Fitting a nanobody to a HicB family antitoxin

How does a binder grip a surface where greasy side chains lie among hydroxyls, charges and exposed backbone? Covering hydrocarbon is favorable, but each polar group taken out of water needs a new partner. The target here, a type II toxin-antitoxin system HicB family antitoxin from Lactobacillaceae, presents such a mixture across its strands, loops and a neighboring helix.

Target sequence: MSESKFTSYPAVFSQVGHPITVVFPDIPELTVSGENYAEAIVNATTSLKRYLEKNRNSNPSSKPSALKNVRDSFPKNLVQLVAVELNN

Starting nanobody: EVQLQASGGGLVQAGGSLRLSCAASGSLSGYRIMAWYRQSPGKERELVAKSVIGITIYADSVKGRFTISNDAAKNTVDLQMNSLKPEDTAVYYCNAAKLGKDAFSPDDNSVWGQGTQVTVSS

Structure prediction before any mutation:
């Protein structure tokens, strides 16, 4: 059986208007949205998992930033970790 | 239809500053993603800075030196570039995009400006 690995990245959520937009400071090319926070979280999780699986051998992204540092950089936004399970 | 025109490029010595401006011929209303890209000879176009509803994201190579900003009164998206290095030499392009359904692909609602040359001498 494959061993699972959990990894997480901080994500920054917009508070203005609809749709709710989610960006990852450590993965600048990844921008997702949802019509509400639940959808935005699901889409962010799905897209992050797809991104990390696609880029496993390329390793083009930096290591995840610390949640505290990202919150300090975006004090007016909701910042949450988005965690995904990757199979090796 | 929105058209974009980048300006403010030029020749500058290393350590210097430039401010690029991207003027829109029309309303940027509905364009939720504003970005600056650059392209050096023989390389692919790369993201420099991105603004998504006031959330600003920068490439690692420019973090702390460049600042993207929107000026709604002037209908521009500006890029302030400080502490310029020779490796910043490139043609700089501005881009406006509507929020698409695909996280990685720009859709057909994306608009590119003509580029402006930035040359940083040693």
């Amino acid at each position: 059986m494959s061993e699972s690995k959990f990894t997480s990245y901080p994500a920054v959520f917009s508070q203005v208007g609809h749709p709710i937009t989610v960006v990852f400071p450590d993965i600048p090319e990844l921008t997702v949205s949802g019509e509400n926070y639940a959808e935005a979280i699901v889409n962010a999780t799905t897209s992050l998992k797809r991104y990390l699986e696609k880029n496993r051998n390329s390793n083009p992204s930096s290591k995840p930033s610390a949640l505290k540092n990202v919150r300090d950089s975006f004090p007016k936004n909701l910042v949450q970790l988005v965690a995904v399970e990757l199979n090796n | 239809e929105v058209q974009l025109q980048a300006s403010g490029g030029g020749l500058v010595q290393a350590g210097g500053s430039l401010r690029l401006s991207c003027a829109a011929s029309g309303s940027l209303s509905g364009y939720r993603i504003m970005a600056w890209y650059r392209q050096s000879p023989g390389k692919e176009r790369e993201l420099v800075a991105k603004s998504v509803i006031g959330i600003t994201i920068y490439a690692d190579s420019v973090k702390g030196r460049f600042t993207i900003s929107n000026d709604a009164a002037k209908n521009t998206v500006d890029l302030q570039m400080n502490s310029l290095k020779p490796e910043d030499t490139a043609v700089y392009y501005c881009n406006a995009a509507k929020l698409g359904k695909d996280a990685f692909s720009p859709d057909d609602n994306s608009v590119w400006g003509q580029g402006t040359q930035v040359t940083v001498s040693s």

All structures and outcomes come from computational assessment of the interface, not from experiment. Residues are numbered sequentially along each chain rather than by an antibody scheme. Mutations are always in the nanobody, and each mutant is built from and compared with the best design so far.

1. Problem: What does F104L do in CDR3? Solution: Predicted binding is essentially unchanged. Phenylalanine rests against target L30, R50 and Y51, while leucine keeps only Y51, suggesting that the ring's wider reach adds little. The starting design stays.

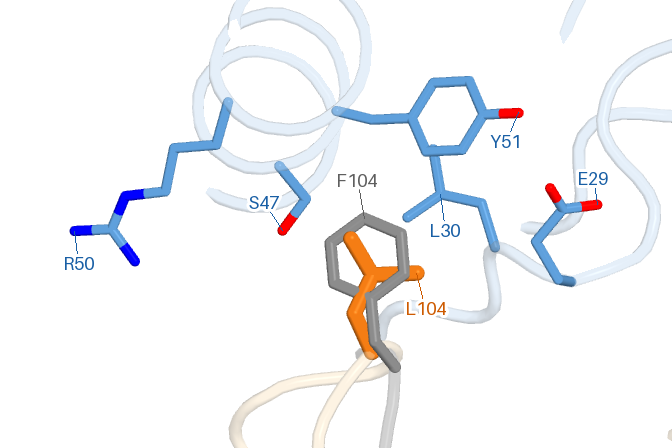
F104L, with the old side chain gray, the new one orange, and target E29, L30, S47, R50 and Y51 blue. Each close-up shows one of several predicted models, with close polar atoms joined by dashes; the discussion ignores those that don't recur across predictions.

2. Problem: How does I53F+F104M, spanning CDR2 and CDR3, fare? Solution: It ranks about the same and is set aside. Binder position 53 trades target V16 for S14 and T21, while binder V52 loses T21. Methionine keeps target L30 and Y51. Packing seems merely redistributed.

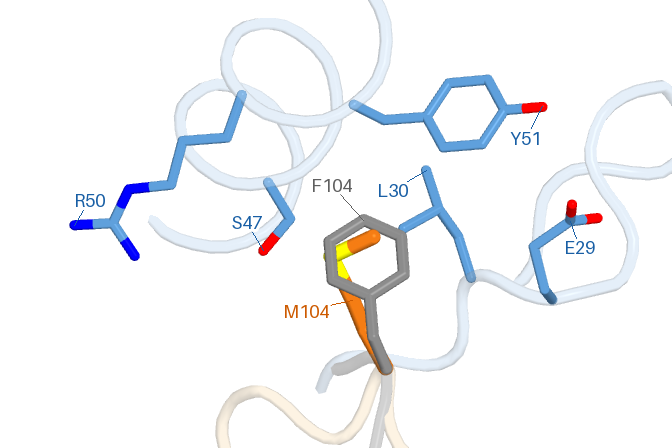
F104M beside target L30, R50 and Y51.

3. Problem: Y58F removes a hydroxyl in CDR2. Does it matter? Solution: Expected affinity holds level, so tyrosine stays. Either ring only grazes target P28. The salt bridge from binder D102 to target R50 disappears at no evident cost.

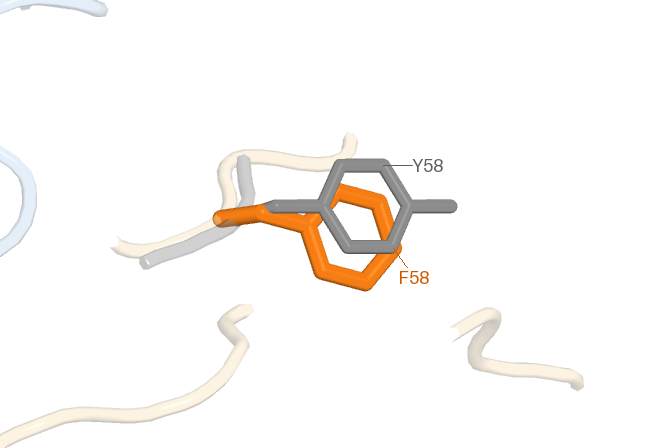
Y58F, with no target residue near enough to draw.

4. Problem: What follows from R32L+L99V+A103V in CDR1 and CDR3? Solution: The mutant ranks alongside the start and is not kept. Binder position 32 exchanges a hydrogen bond to the target H18 backbone for packing against P19. Binder V99 meets target T21, T31, V32 and S33, and binder V103 reaches target L30 and S47. Polar links to target S33 and E39 also form. The contacts do not explain why these gains bring no benefit.

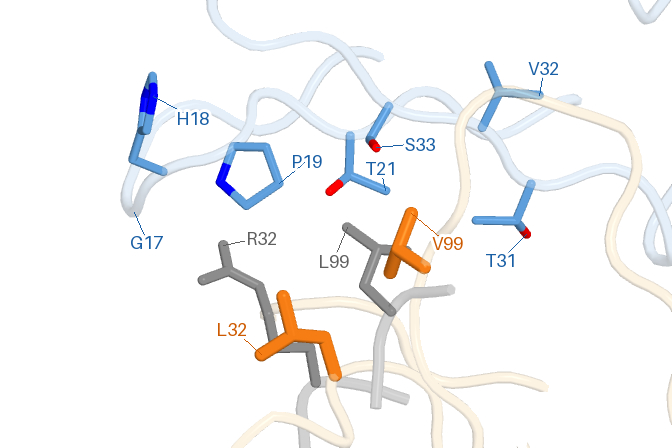
L99V and R32L near target H18, P19, T21, T31 and S33.

5. Problem: How does V52T+I55N+F104V, in CDR2 and CDR3, compare? Solution: It is predicted to bind far worse and is dropped. It cannot be placed reliably, so its contacts are unknown. Binder I55 had nestled among target V12, S14, V23 and F74, a largely greasy patch that probably suits an amide poorly, though the other mutations may contribute.

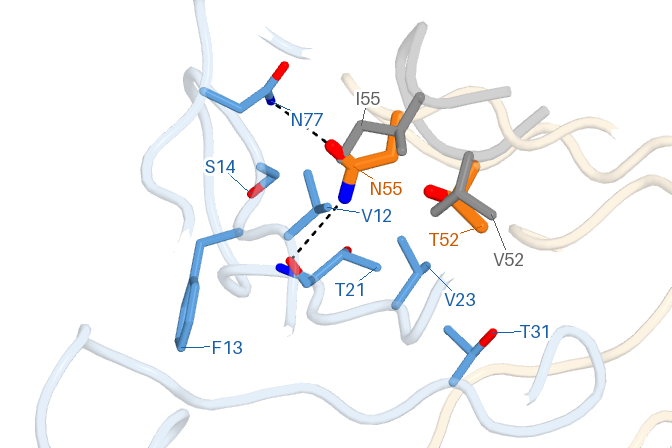
I55N and V52T with target V12, S14, T21, V23 and T31.

6. Problem: What does F104M do alone? Solution: The ranking hardly moves, and phenylalanine stays. Methionine only brushes target L30 and K54, while the binder G100 backbone gains a hydrogen bond to target S33, possibly offsetting the lost packing.

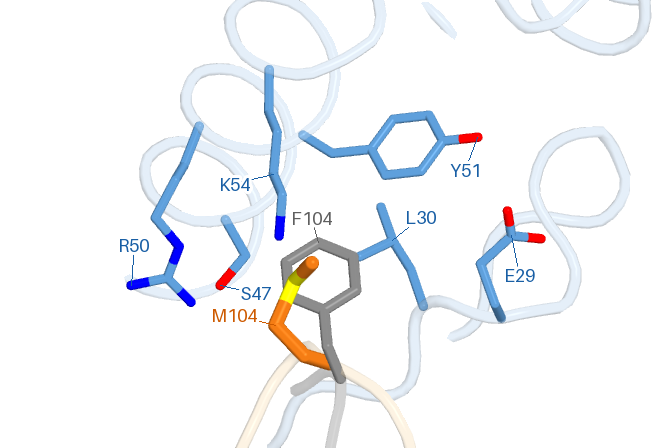
F104M near target L30, R50, Y51 and K54.

7. Problem: F104Y adds a hydroxyl to the same ring. With what result? Solution: It is predicted to bind about as well and is not adopted. Tyrosine gives up the original packing and just skims target E29, while binder G100 again bonds to target S33. Position 104 appears tolerant.

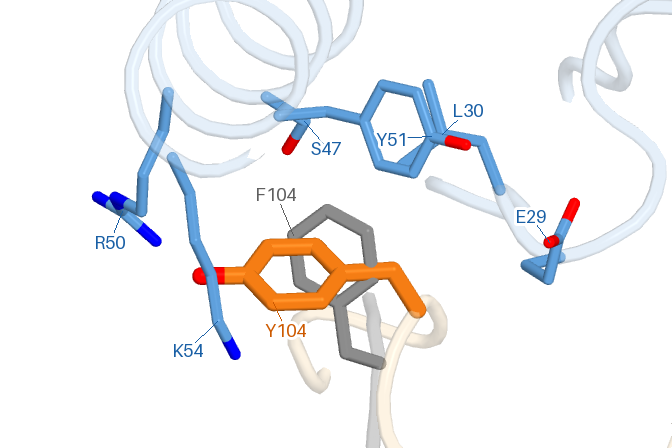
F104Y near target E29, L30, R50 and Y51.

8. Problem: What is the effect of I55F+I57V+L99T in CDR2 and CDR3? Solution: It is expected to reduce affinity and is discarded. No dependable bound arrangement emerges. Phenylalanine might crowd the patch around target V23, or threonine might cover target P19 less well than leucine, but neither mutation is isolated.

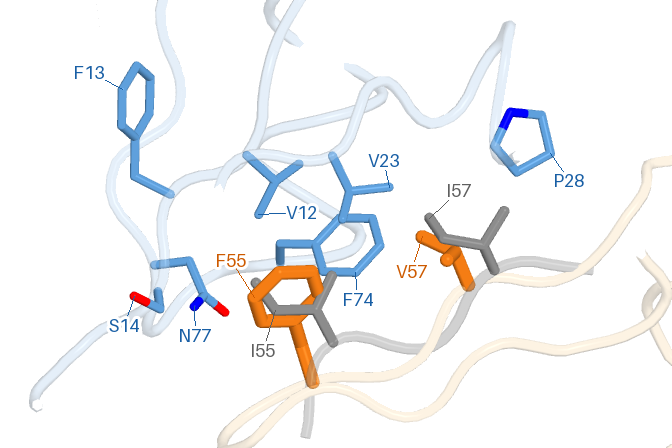
I55F and I57V with target V12, V23, P28 and F74.

9. Problem: K50R+Y58R+D102S makes CDR2 and CDR3 more positive. How does it fare? Solution: It ranks worse and is left behind, with its placement uncertain. Binder K50 had hydrogen-bonded to target T31 and the P28 backbone, and binder D102 had paired with target R50. Disturbing these polar links is a plausible cause.

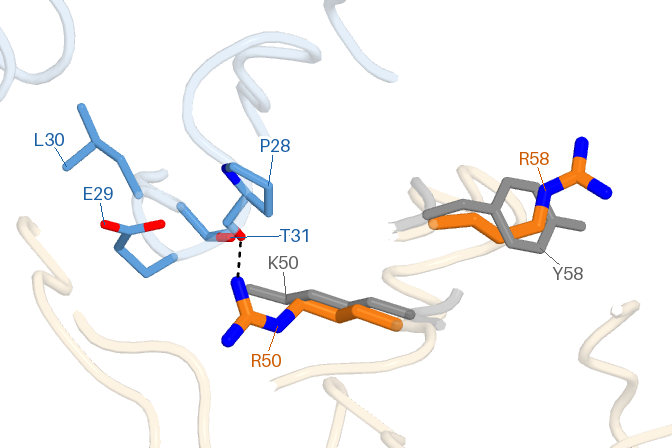
K50R and Y58R beside target P28, E29, L30 and T31.

10. Problem: What does A103N do in CDR3? Solution: It is predicted to boost binding and becomes the best design so far. Alanine made only glancing contact, whereas asparagine pairs backbone to backbone with target T31. The binder G100 and K101 backbones also gain hydrogen bonds to target S33, although some packing against target P19 and P28 goes. Since the new bonds use the binder's main chain, the benefit probably reflects how the loop settles along the target strand.

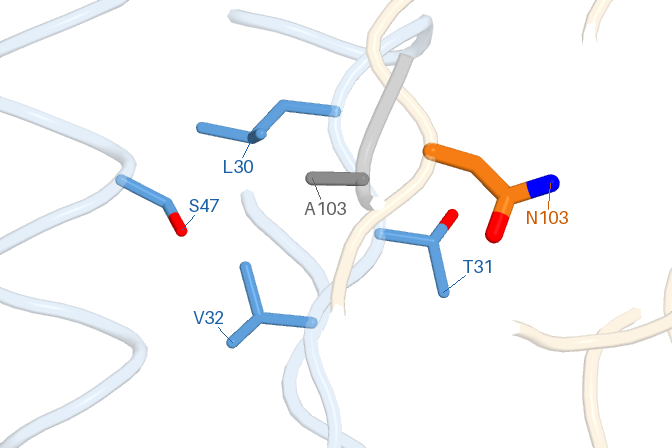
A103N beside target L30, T31, V32 and S47.

11. Problem: How does I53F in CDR2 perform on this background? Solution: Predicted affinity is much the same, so isoleucine stays. The ring leans on target T21, where isoleucine only skirted S14, V16 and T21. Extra hydrophobic bulk apparently offers little here.

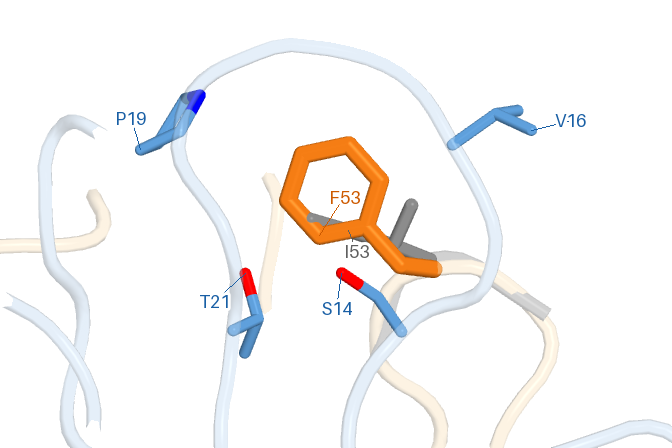
I53F near target S14, V16, P19 and T21.

12. Problem: What comes of I53H+I57V+K101Y in CDR2 and CDR3? Solution: The mutant is expected to be a far stronger binder, and all three mutations carry forward. Histidine lies against target loop residues V16, G17 and H18 and hydrogen-bonds to T21, which a purely hydrocarbon side chain cannot do. Valine keeps target V23 and swaps P25 for P28, and tyrosine retains the backbone bond to target S33. Binder K50 also gains a bond to the target E29 backbone. Histidine may contribute, but its share is not isolated.

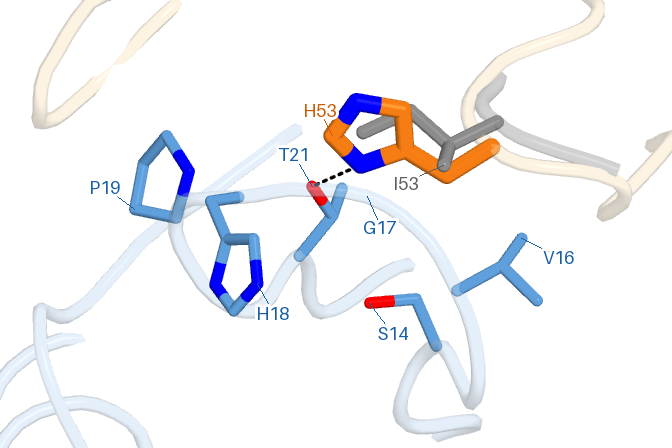
I53H with target V16, G17, H18 and T21.

13. Problem: How does H53S+Y101K+F104Y compare? Solution: It is predicted to diminish binding and is rejected. Serine loses histidine's loop packing and its bond to target T21, lysine loses the backbone bond to target S33, and tyrosine finds no lasting partner. New packing by binder V52 apparently cannot compensate.

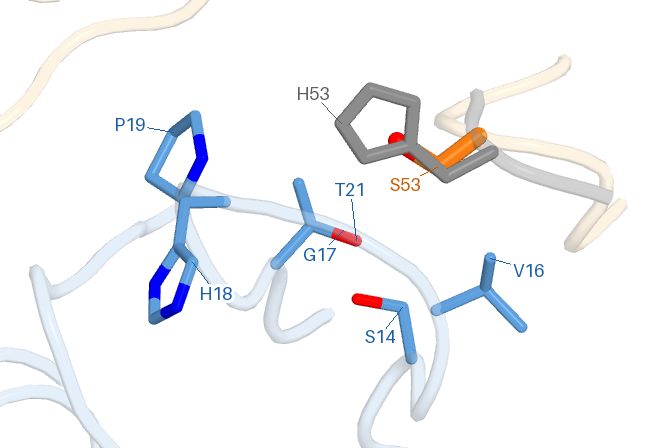
H53S with target S14, V16, G17, H18 and T21.

14. Problem: Y101R+D102L+N103S rewrites the middle of CDR3. What happens? Solution: A weaker binder is expected, and it is not kept. Arginine gains salt bridges to target E35 and E39, but leucine cannot reproduce aspartate's bonds to target helix residues S47 and R50, and serine loses the backbone pairing with target T31. The losses seem to outweigh the new charge pairs.

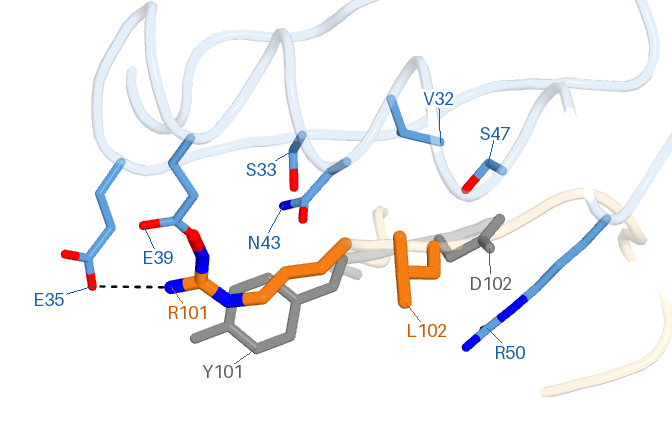
Y101R and D102L near target S33, E35, E39, N43, S47 and R50.

15. Problem: Where does H53L+I55L+D102N rank? Solution: It ranks far worse and is discarded. Binder L55 preserves isoleucine's contacts, but binder L53 scarcely reaches target T21, and asparagine loses target S47 and R50. The backbone bond from binder Y101 to target S33 also goes. This points tentatively to positions 53 and 102.

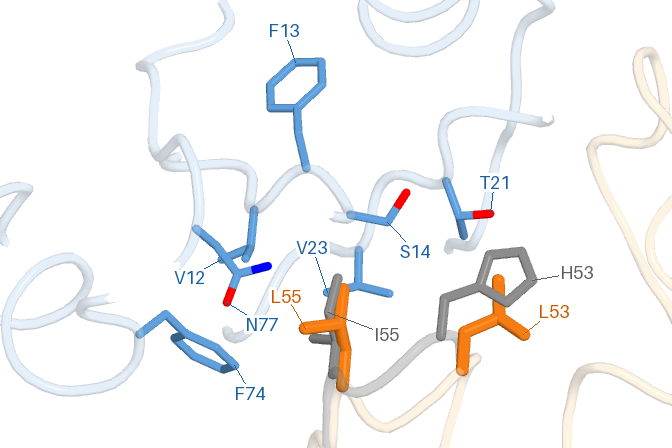
I55L and H53L with target V12, S14, T21, V23 and F74.

16. Problem: What does Y101K+N103A+F104L do to CDR3? Solution: Predicted binding stays level, and the best design so far stands. Leucine contacts target E29 and L30, and the backbone bonds to target S33 and T31 survive, though the salt bridge to target R50 lapses. In this background, strand pairing evidently does not require asparagine.

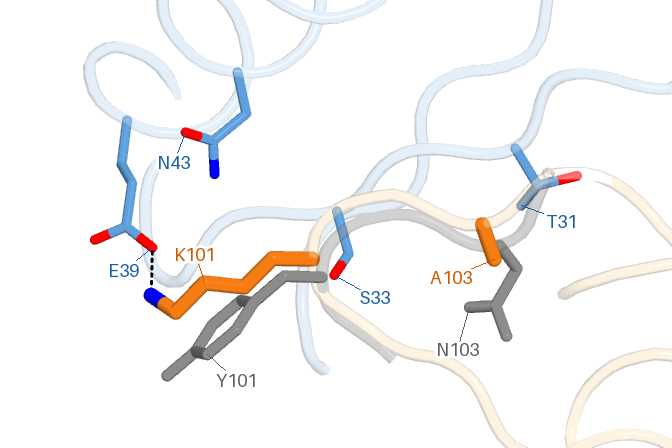
Y101K and N103A beside target T31, S33, E39 and N43.

17. Problem: How does Y101T+D102E in the same loop fare? Solution: It is expected to enhance affinity, and both mutations are kept. Threonine holds the backbone bond to target S33 and adds packing against N43. Glutamate preserves aspartate's links to target S47 and R50, while binder S105 gains a backbone pairing with target E29. A strand-favoring threonine and a longer acid may together let the loop align better.

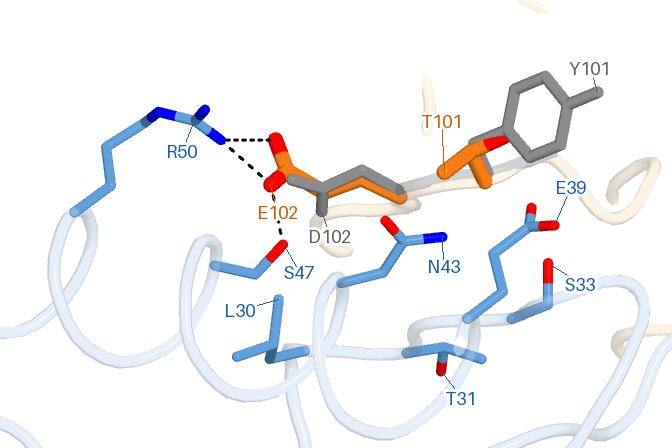
D102E and Y101T with target S33, N43, S47 and R50.

18. Problem: What is the effect of K50L in CDR2? Solution: It is predicted to bind worse, so lysine stays. Lysine donates hydrogen bonds to target T31 and the P28 and E29 backbones, whereas leucine has no side-chain donor and merely grazes P28. The pairing of binder S105 with target E29 also disappears, suggesting that lysine helps organize its neighbors.

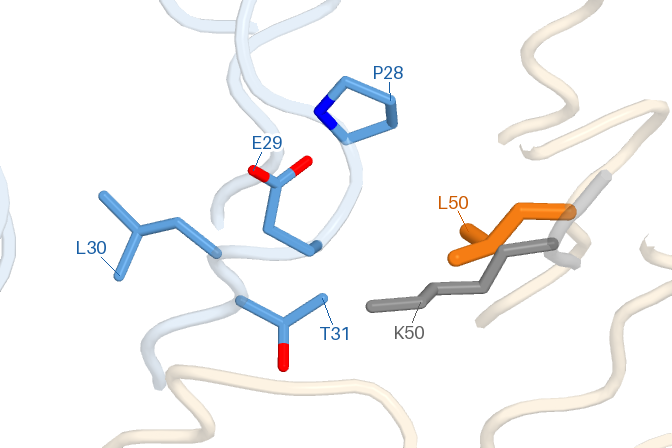
K50L beside target P28, E29, L30 and T31.

The best design overall is mutant 17, which carries I53H+I57V+K101T+D102E+A103N. It ranks far better than the start, and its interface is predicted with confidence.

Final sequence: EVQLQASGGGLVQAGGSLRLSCAASGSLSGYRIMAWYRQSPGKERELVAKSVHGITVYADSVKGRFTISNDAAKNTVDLQMNSLKPEDTAVYYCNAAKLGTENFSPDDNSVWGQGTQVTVSS

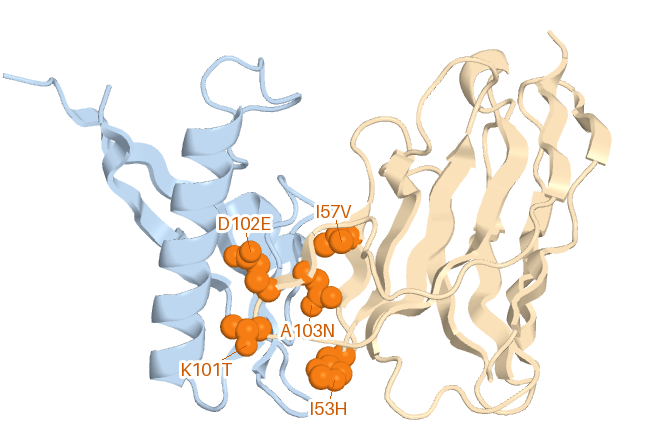
The final complex, with the target pale blue, the binder pale orange, and side chains that differ from the start as orange spheres.

What does this target want from a binder? In CDR2, the predictions favor lysine at 50 to bond with target backbone oxygens and T31, histidine at 53 to combine loop packing with a bond to target T21, and aliphatic side chains at 55 and 57 over the patch around target V23. In CDR3, they favor a backbone that pairs with target E29, T31 and S33, obtained here with threonine at 101 and asparagine at 103, plus an acid at 102 facing target S47 and R50, although its salt bridge can lapse without penalty. Binder position 104 accepts several large side chains.

The predictions argue against leucine at binder position 50. Less certainly, because these mutations come in groups, they also disfavor replacing histidine at 53 with serine or leucine, putting an amide or aromatic ring at 55, and removing the acid at 102.